Designing an antibody Fv against a DUF3795 domain-containing protein

This site asks a binder to satisfy several kinds of chemistry at once. The target, a DUF3795 domain-containing protein, presents helices and loops in which aromatic rings and prolines lie among lysines, arginines, aspartates and exposed backbone. An antibody has to cover the nonpolar parts without leaving polar groups buried and unpaired.

Target sequence: MNTELLAPCGLYCGVCGVYMTSRDNNQKLKDKLANAYGVTPEQIACKGCLSDEKFVYCQACGIRTCVMEKNYEGCHQCKDFPCKLIDDFPVPVGKKVILRSVPARKKLGTEKWVEEEENRYRCPHCSDQLFRGSRRCGSCKELVETD

Starting Fv: VH: EVQLQESGPSLVKPSQTLSLTCSVTGDLDIDVDYSWIRKFPGNKLEYMGYIDYGGSTYYHPSLKSRISITRDTSKNQYYLQLNSVTTEDTATYYCARFLSAYWGQGTSVTVSS VL: DIVLTQSPATLSVTPGDSVSLSCRASQSVGQALHWYQQKSHESPRLLIKYVKFSSSGIPSRFSGSGSGTDFTLSINSVETEDFGMYFCQQLLHRPWTFGGGTKLEIK

A model of the two together, with the target as the first chain:
Amino acid sequence: MNTELLAPCGLYCGVCGVYMTSRDNNQKLKDKLANAYGVTPEQIACKGCLSDEKFVYCQACGIRTCVMEKNYEGCHQCKDFPCKLIDDFPVPVGKKVILRSVPARKKLGTEKWVEEEENRYRCPHCSDQLFRGSRRCGSCKELVETD
Amino acid sequence: EVQLQESGPSLVKPSQTLSLTCSVTGDLDIDVDYSWIRKFPGNKLEYMGYIDYGGSTYYHPSLKSRISITRDTSKNQYYLQLNSVTTEDTATYYCARFLSAYWGQGTSVTVSS
Amino acid sequence: DIVLTQSPATLSVTPGDSVSLSCRASQSVGQALHWYQQKSHESPRLLIKYVKFSSSGIPSRFSGSGSGTDFTLSINSVETEDFGMYFCQQLLHRPWTFGGGTKLEIK
């Protein structure tokens, strides 16, 4: 289990498109993500939320800062969850996932939670790994829905 | 390259509904959010609301009672509906993609009798 | 609502000058601050994300700094195409708000 992928907010980085694309050095998907996110393909680079190389949109994360200041591993350990930082999360689908995922991590523990998040993002047609926000499976090319 | 184009009436009468369309073209294999933002005379910008790729919406509290943001994903179109307009709704209306990283060209709307 | 105050309201400069535009927030927004440029008769263009990360295609003469409540957009050696309006935006707490703008104009 790569602990640098254990995003405190519950958005597990192992199913993040930026992380997966960077890990796999998938240039075609890098170009698509760069165009979608208004960044250069070189900026599609991430080793995880808790690593020393984070995607540009993740470098200034208020939720991660809050968790680290409280000396927690994640929001699942915070009595104030869900708080205003969660309520104001800038992407509503991300907020929806956080509100499901954080309680799941609290209930299941981190290792089982990682397994459940990875299994949740599998293509129903070919079982290959999807990422959050996939509109199309990269392997079988079928349209998919995540979240 | 992804492109956004706003369309709709340039003149709307007070008390009517303003309806605008954002048409999106280009490589759309990655799902992102879409927003409506308006610029008033005098250069004041207001973030009106957004719809994410799952269909969930957020609306500015001052507009919540009369705004609706919807979409048709088969047409790659995003819609703004603003009910009960007044002259204070006169503005240039923009659609935007992914946390306002890309903006359409804007459409000027005047509310006048 | 978080109020963003931009200063100066107008900044008159000669091409080649270096300038700094200020954005001050009524309460902390951390690093969640963007900068936009809007030239005459154009739509806004995102220049800088999250204080200091340039958007794709933005010239290196544009840079950003700050955190919390005080933020600066710097333009080294202003070019004639840089004249126009500049807005800051906070994205930490909804509703997301914009500053009133700074007009950069030729002296």

All structures and changes in binding here are computed predictions, and none has been checked by experiment. Numbering runs sequentially along each chain, and antibody residues are labelled heavy or light. Each design is built on and compared with the reference, the best design so far, which is initially the starting Fv.

The first design makes the edit heavy Y50F, in CDR-H2, and predicted binding is improved. Both rings rest against target P92, a nonpolar contact that needs no hydroxyl. Elsewhere, light R94 gives up its salt bridge with target D88 and gains a hydrogen bond to the backbone of target F89. Dropping the hydroxyl may suit the proline surface, though the local contacts do not establish the cause. This design becomes the reference.

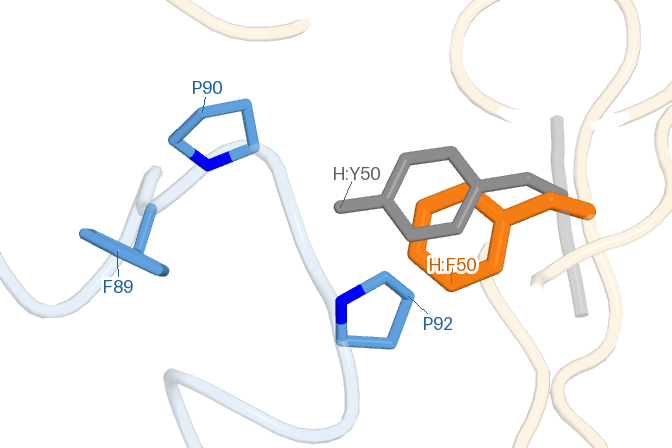
Heavy Y50F near target F89, P90 and P92, with the old side chain in gray, the new one in orange and target residues in blue. Each close-up shows one of several predicted models, with close polar atoms joined by dashes; the text goes by what most predictions agree on, which may be fewer bonds.

Light R94S, in CDR-L3, is strongly disfavored by the calculation. The arginine lies against target D88 and bonds to the F89 backbone, despite the like charge of target K95 nearby. With serine, the complex cannot be placed reliably, so there are no new contacts to interpret. Plausibly the arginine's reach matters more than its charge conflict. The reference stays.

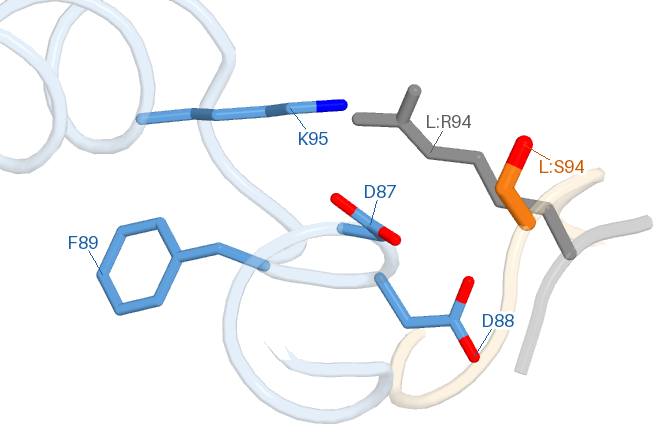
Light R94S with target D87, D88, F89 and K95.

With light R94N, the modelled interface deteriorates sharply. Asparagine hydrogen-bonds to target D88 through both backbone and side chain, but the bond to F89 is gone. Heavy D52 and Y53 pick up contacts with target V93 and G133, respectively, while heavy D29 loses its packing against target R136. As with serine, a short side chain seems a poor substitute for one that spans D88 and F89. Arginine is kept.

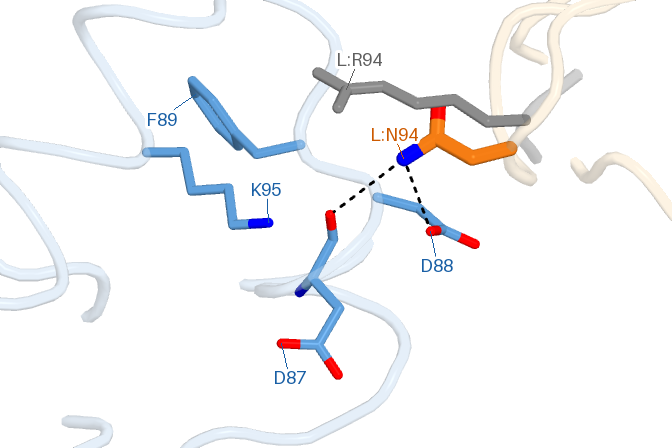
Light R94N alongside target D87, D88, F89 and K95.

Heavy L28T, in CDR-H1, is expected to help. Leucine leans on target K32, N35 and A36. Threonine keeps K32 and N35, releases A36, and makes a backbone hydrogen bond to target R135, while heavy Y102 loses a hydrogen bond to target N35. The smaller, polar residue may fit these polar neighbours better and let the loop settle toward R135. The edit joins the reference.

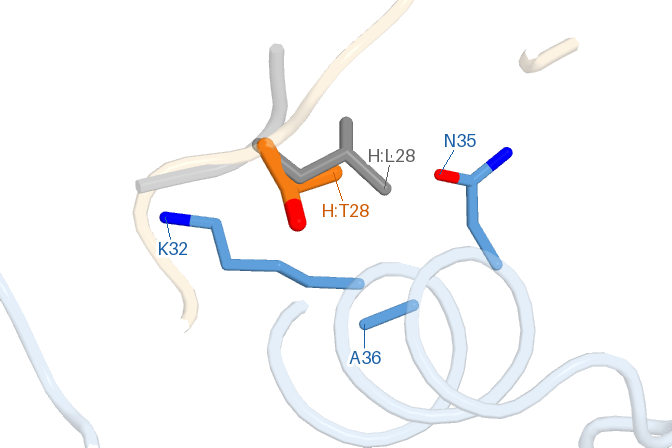
Heavy L28T next to target K32, N35 and A36.

For heavy Y53E, in CDR-H2, predicted binding is reduced. Tyrosine lies against target R135; glutamate keeps that contact and adds a salt bridge. An exposed ion pair may not repay the cost of stripping water from a carboxylate, whereas an aromatic face is a natural partner for arginine. Tyrosine stays.

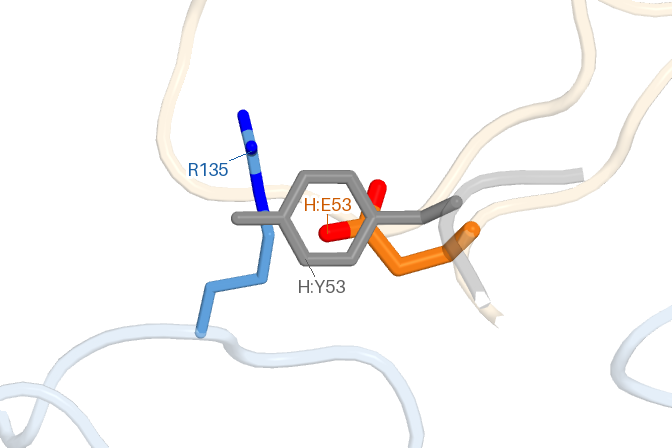
Heavy Y53E beside target R135.

The next design combines heavy D33Y, light G30L and light R94Y, and the modelled interaction gets stronger. Heavy Y33 puts a ring against target P92 in place of a carboxylate. Light L30 grazes target G62 and L85, where glycine had no lasting contact. Light Y94 preserves the arginine's contacts with target D88 and the F89 backbone, without the positive charge near K95.

Around these edits, heavy V32 reaches target A36, heavy R97 bonds to target N35 and light L92 meets target L85. Heavy T28, L99 and Y102 lose their packing against target K32, P90 and N35, respectively. Each edit makes chemical sense, but none can be credited alone. All three enter the reference.

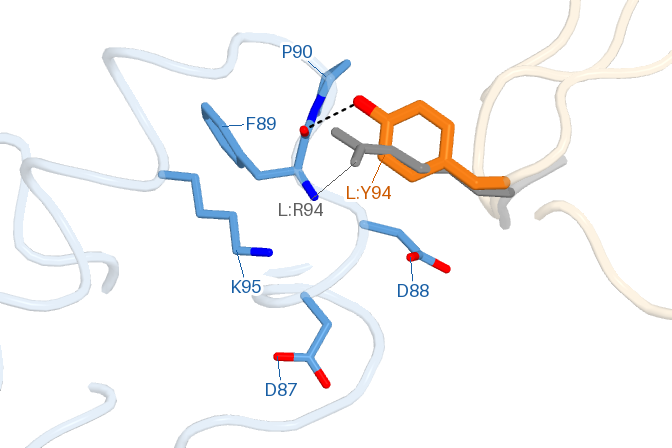
Light R94Y with target D87, D88, F89, P90 and K95.

Together, heavy I30L, heavy D52S and light L30A are expected to hurt badly. Heavy I30 nestles among target L33, A36, Y37 and F131; leucine loses Y37, although it adds a backbone bond to R135. Heavy S52 lacks the aspartate's contact with target P92, and light A30 falls short of the target. Heavy V32 and F98 also leave target Y37, and heavy F98 leaves target Y57. New contacts form at target V91, P92 and Y57, but looser aromatic packing may outweigh them. The blame cannot be divided, and none of the edits is kept.

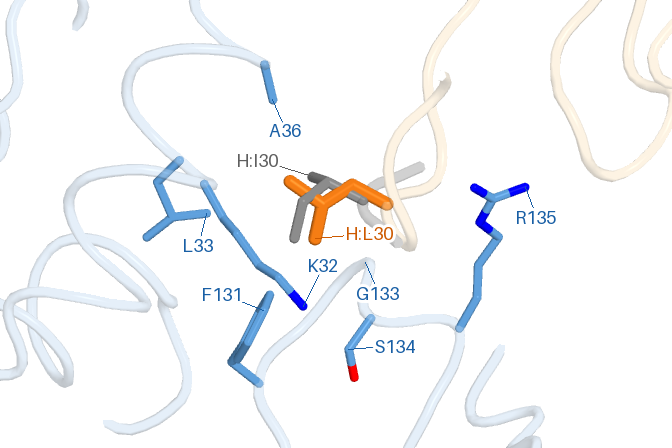
Heavy I30L among target K32, L33, A36, F131, G133, S134 and R135.

Light L30Y, in CDR-L1, is disfavored by the calculation. Tyrosine presses against target G62 and L85, which leucine only skims. The fuller contact does not explain the loss, though a rigid ring might be awkward to accommodate here. Leucine remains.

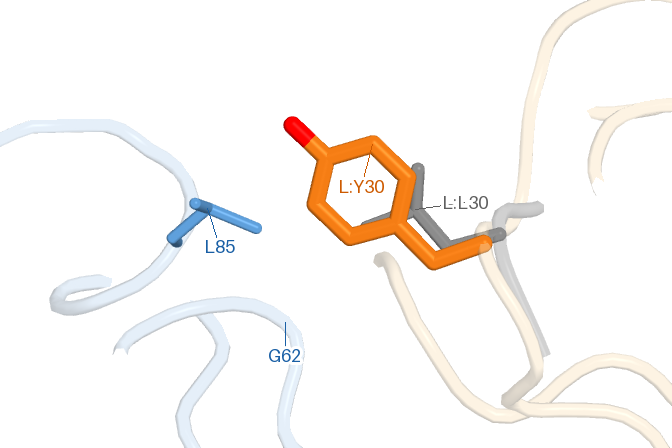
Light L30Y near target G62 and L85.

With heavy I30M, light Q31T and light Y94H, the modelled interaction gets weaker. Methionine retains target A36 and Y37 and gains a backbone bond to R135, but loses L33 and F131. Light T31 replaces packing against target A60 with a hydrogen bond to its backbone. Light H94 bonds to target D88 but, like asparagine, misses F89. Heavy V32 leaves target A36 and Y37 and heavy F98 leaves target Y57, while heavy F98 and Y102 gain target A36 and N35, respectively. The result fits a preference for isoleucine at heavy 30 and a long side chain at light 94, without isolating either. The reference is unchanged.

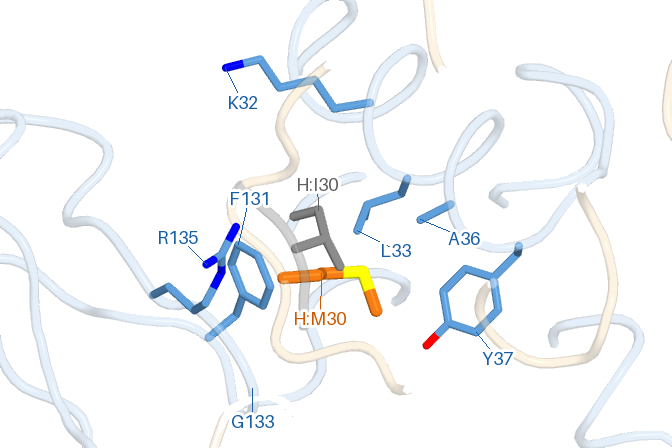
Heavy I30M with target K32, L33, A36, Y37, F131, G133 and R135.

Heavy S56D, in CDR-H2, is expected to hurt. Serine only brushes target P92 and K96, while aspartate forms a salt bridge with K96. Heavy Y33 shifts from target P92 to V91, and heavy V32 and F98 lose target Y37 and Y57, respectively. Heavy D31 gains target R135 and light K49 bonds to target Y57. The peripheral ion pair appears not to make up for the disturbed packing, and serine is retained.

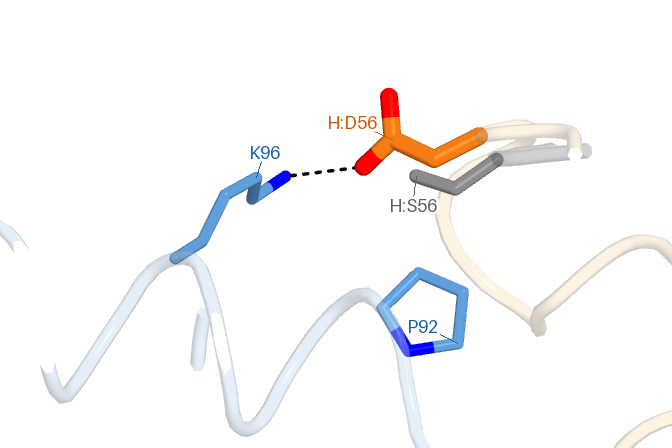
Heavy S56D beside target P92 and K96.

Heavy F50Y restores the starting residue, and predicted binding is essentially unchanged. Either ring covers target P92, and heavy Y33 now gains a hydrogen bond to the target P90 backbone. The earlier advantage of phenylalanine may therefore depend on its surroundings, which then included heavy D33. The reference keeps phenylalanine.

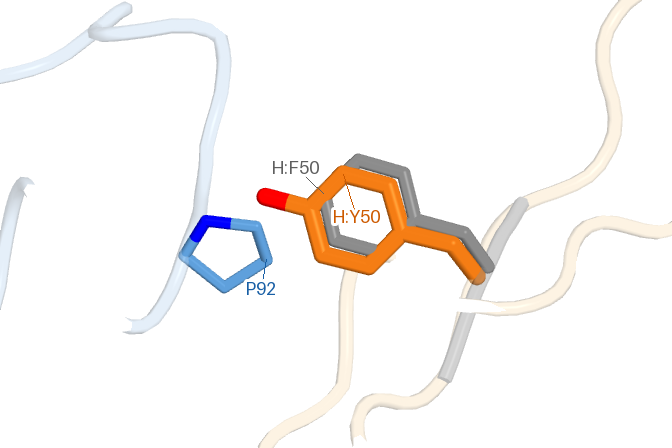
Heavy F50Y against target P92.

Combining heavy F50Y, heavy A101I and light A32S leaves the modelled interface about as good as before. Heavy Y50 stays on target P92, and neither residue at light 32 holds a contact. In CDR-H3, heavy I101 settles against target Y37 and G38, which alanine hardly reaches, but heavy F98 loses target Y57. One packing gain may simply offset a loss. These edits are not carried forward.

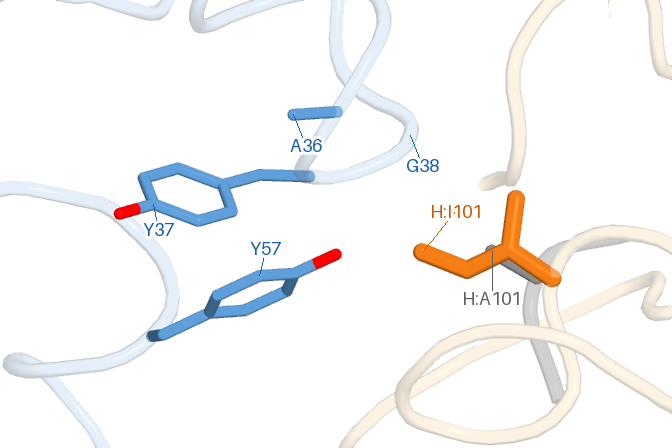
Heavy A101I near target A36, Y37, G38 and Y57.

For heavy D29N, heavy F98L and light S56T together, predicted binding is greatly reduced. Heavy D29 pairs backbone to backbone with target R135 and forms a salt bridge with R136; neutral asparagine is left with only glancing contacts. Heavy F98 lies against target Y37, Y57 and V91, whereas leucine merely grazes P90. Heavy V32, R97 and L99 also lose their respective contacts with target Y37, N35 and Y57.

Light T56 goes from serine's faint contact with target T40 to bonding with the G38 and V39 backbone, and heavy Y33 and Y102 gain contacts too. These additions do not rescue the design. The lost charge and the lost ring are both plausible causes, and the reference stands.

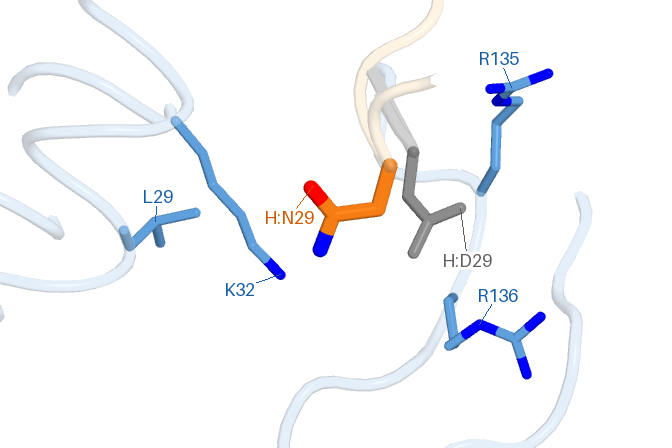
Heavy D29N with target L29, K32, R135 and R136.

Heavy D31H, in CDR-H1, makes the modelled interaction much weaker. Histidine keeps the backbone pairing and packing with target G133 and adds contact with R135. Heavy Y33 gains target P90 and V91, while heavy V32 loses target Y37 and heavy F98 loses target V91. These shifts hardly account for so large a drop. A small acid may suit the arginine-bearing target loop even without a direct salt bridge. Aspartate stays.

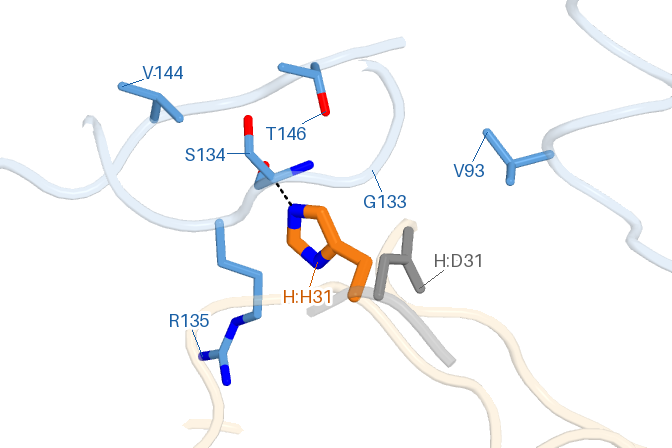
Heavy D31H among target V93, G133, S134, R135, V144 and T146.

Heavy G26M makes no clear difference to predicted binding. Glycine sits at the fringe of target N35, and methionine finds no stable partner. Heavy D29 gains a backbone bond to target R135 but loses packing against R136, and heavy D27 loses its salt bridge with target R135. The added side chain appears to have nothing to cover, and it is not adopted.

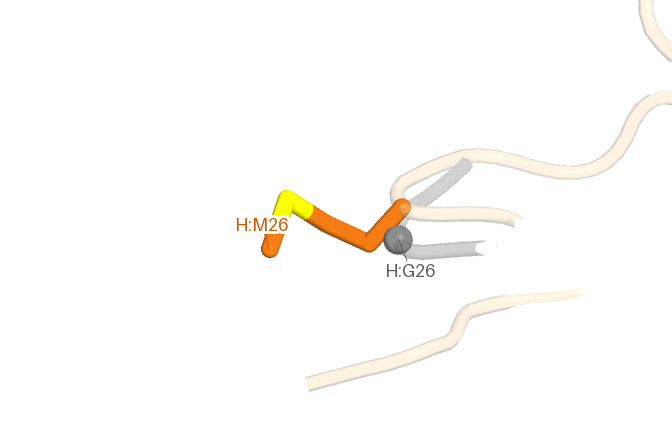
Heavy G26M, with no target residue near enough to be drawn.

The best design overall is the sixth, carrying heavy L28T, D33Y and Y50F with light G30L and R94Y. Its predicted binding is greatly improved over the start, and its interface is modelled with confidence.

Final Fv: VH: EVQLQESGPSLVKPSQTLSLTCSVTGDTDIDVYYSWIRKFPGNKLEYMGFIDYGGSTYYHPSLKSRISITRDTSKNQYYLQLNSVTTEDTATYYCARFLSAYWGQGTSVTVSS VL: DIVLTQSPATLSVTPGDSVSLSCRASQSVLQALHWYQQKSHESPRLLIKYVKFSSSGIPSRFSGSGSGTDFTLSINSVETEDFGMYFCQQLLHYPWTFGGGTKLEIK

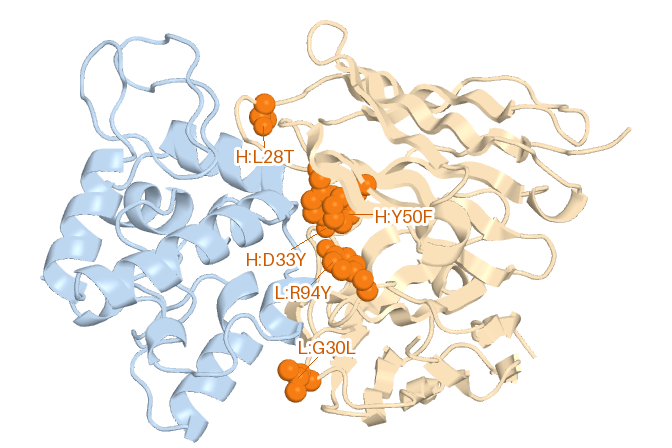
The whole final complex, with the target in pale blue, the binder in pale orange and side chains that differ from the start as orange spheres.

The predictions favor a binder that covers this target's nonpolar patches while pairing with its exposed backbone. Heavy I30 fits among target L33, A36, Y37 and F131, and heavy F98 bridges target Y37, Y57 and V91, although replacements for both were tested only alongside other edits. Target P92 suits aromatic rings at heavy 33 and 50, with either phenylalanine or tyrosine acceptable at 50 in the final setting. Along target G133 to R136, the calculation favors threonine at heavy 28, aspartate at heavy 31 and probably 29, and tyrosine at heavy 53. Light 94 appears to need a long side chain, such as tyrosine or arginine, that lies along target D88 and bonds to the F89 backbone.

The predictions argue against short residues at light 94, tyrosine in place of leucine at light 30, and acids added at heavy 53 or 56 for a salt bridge. New contacts tend to bring no predicted gain when the binder loosens its hold on target Y37 and Y57.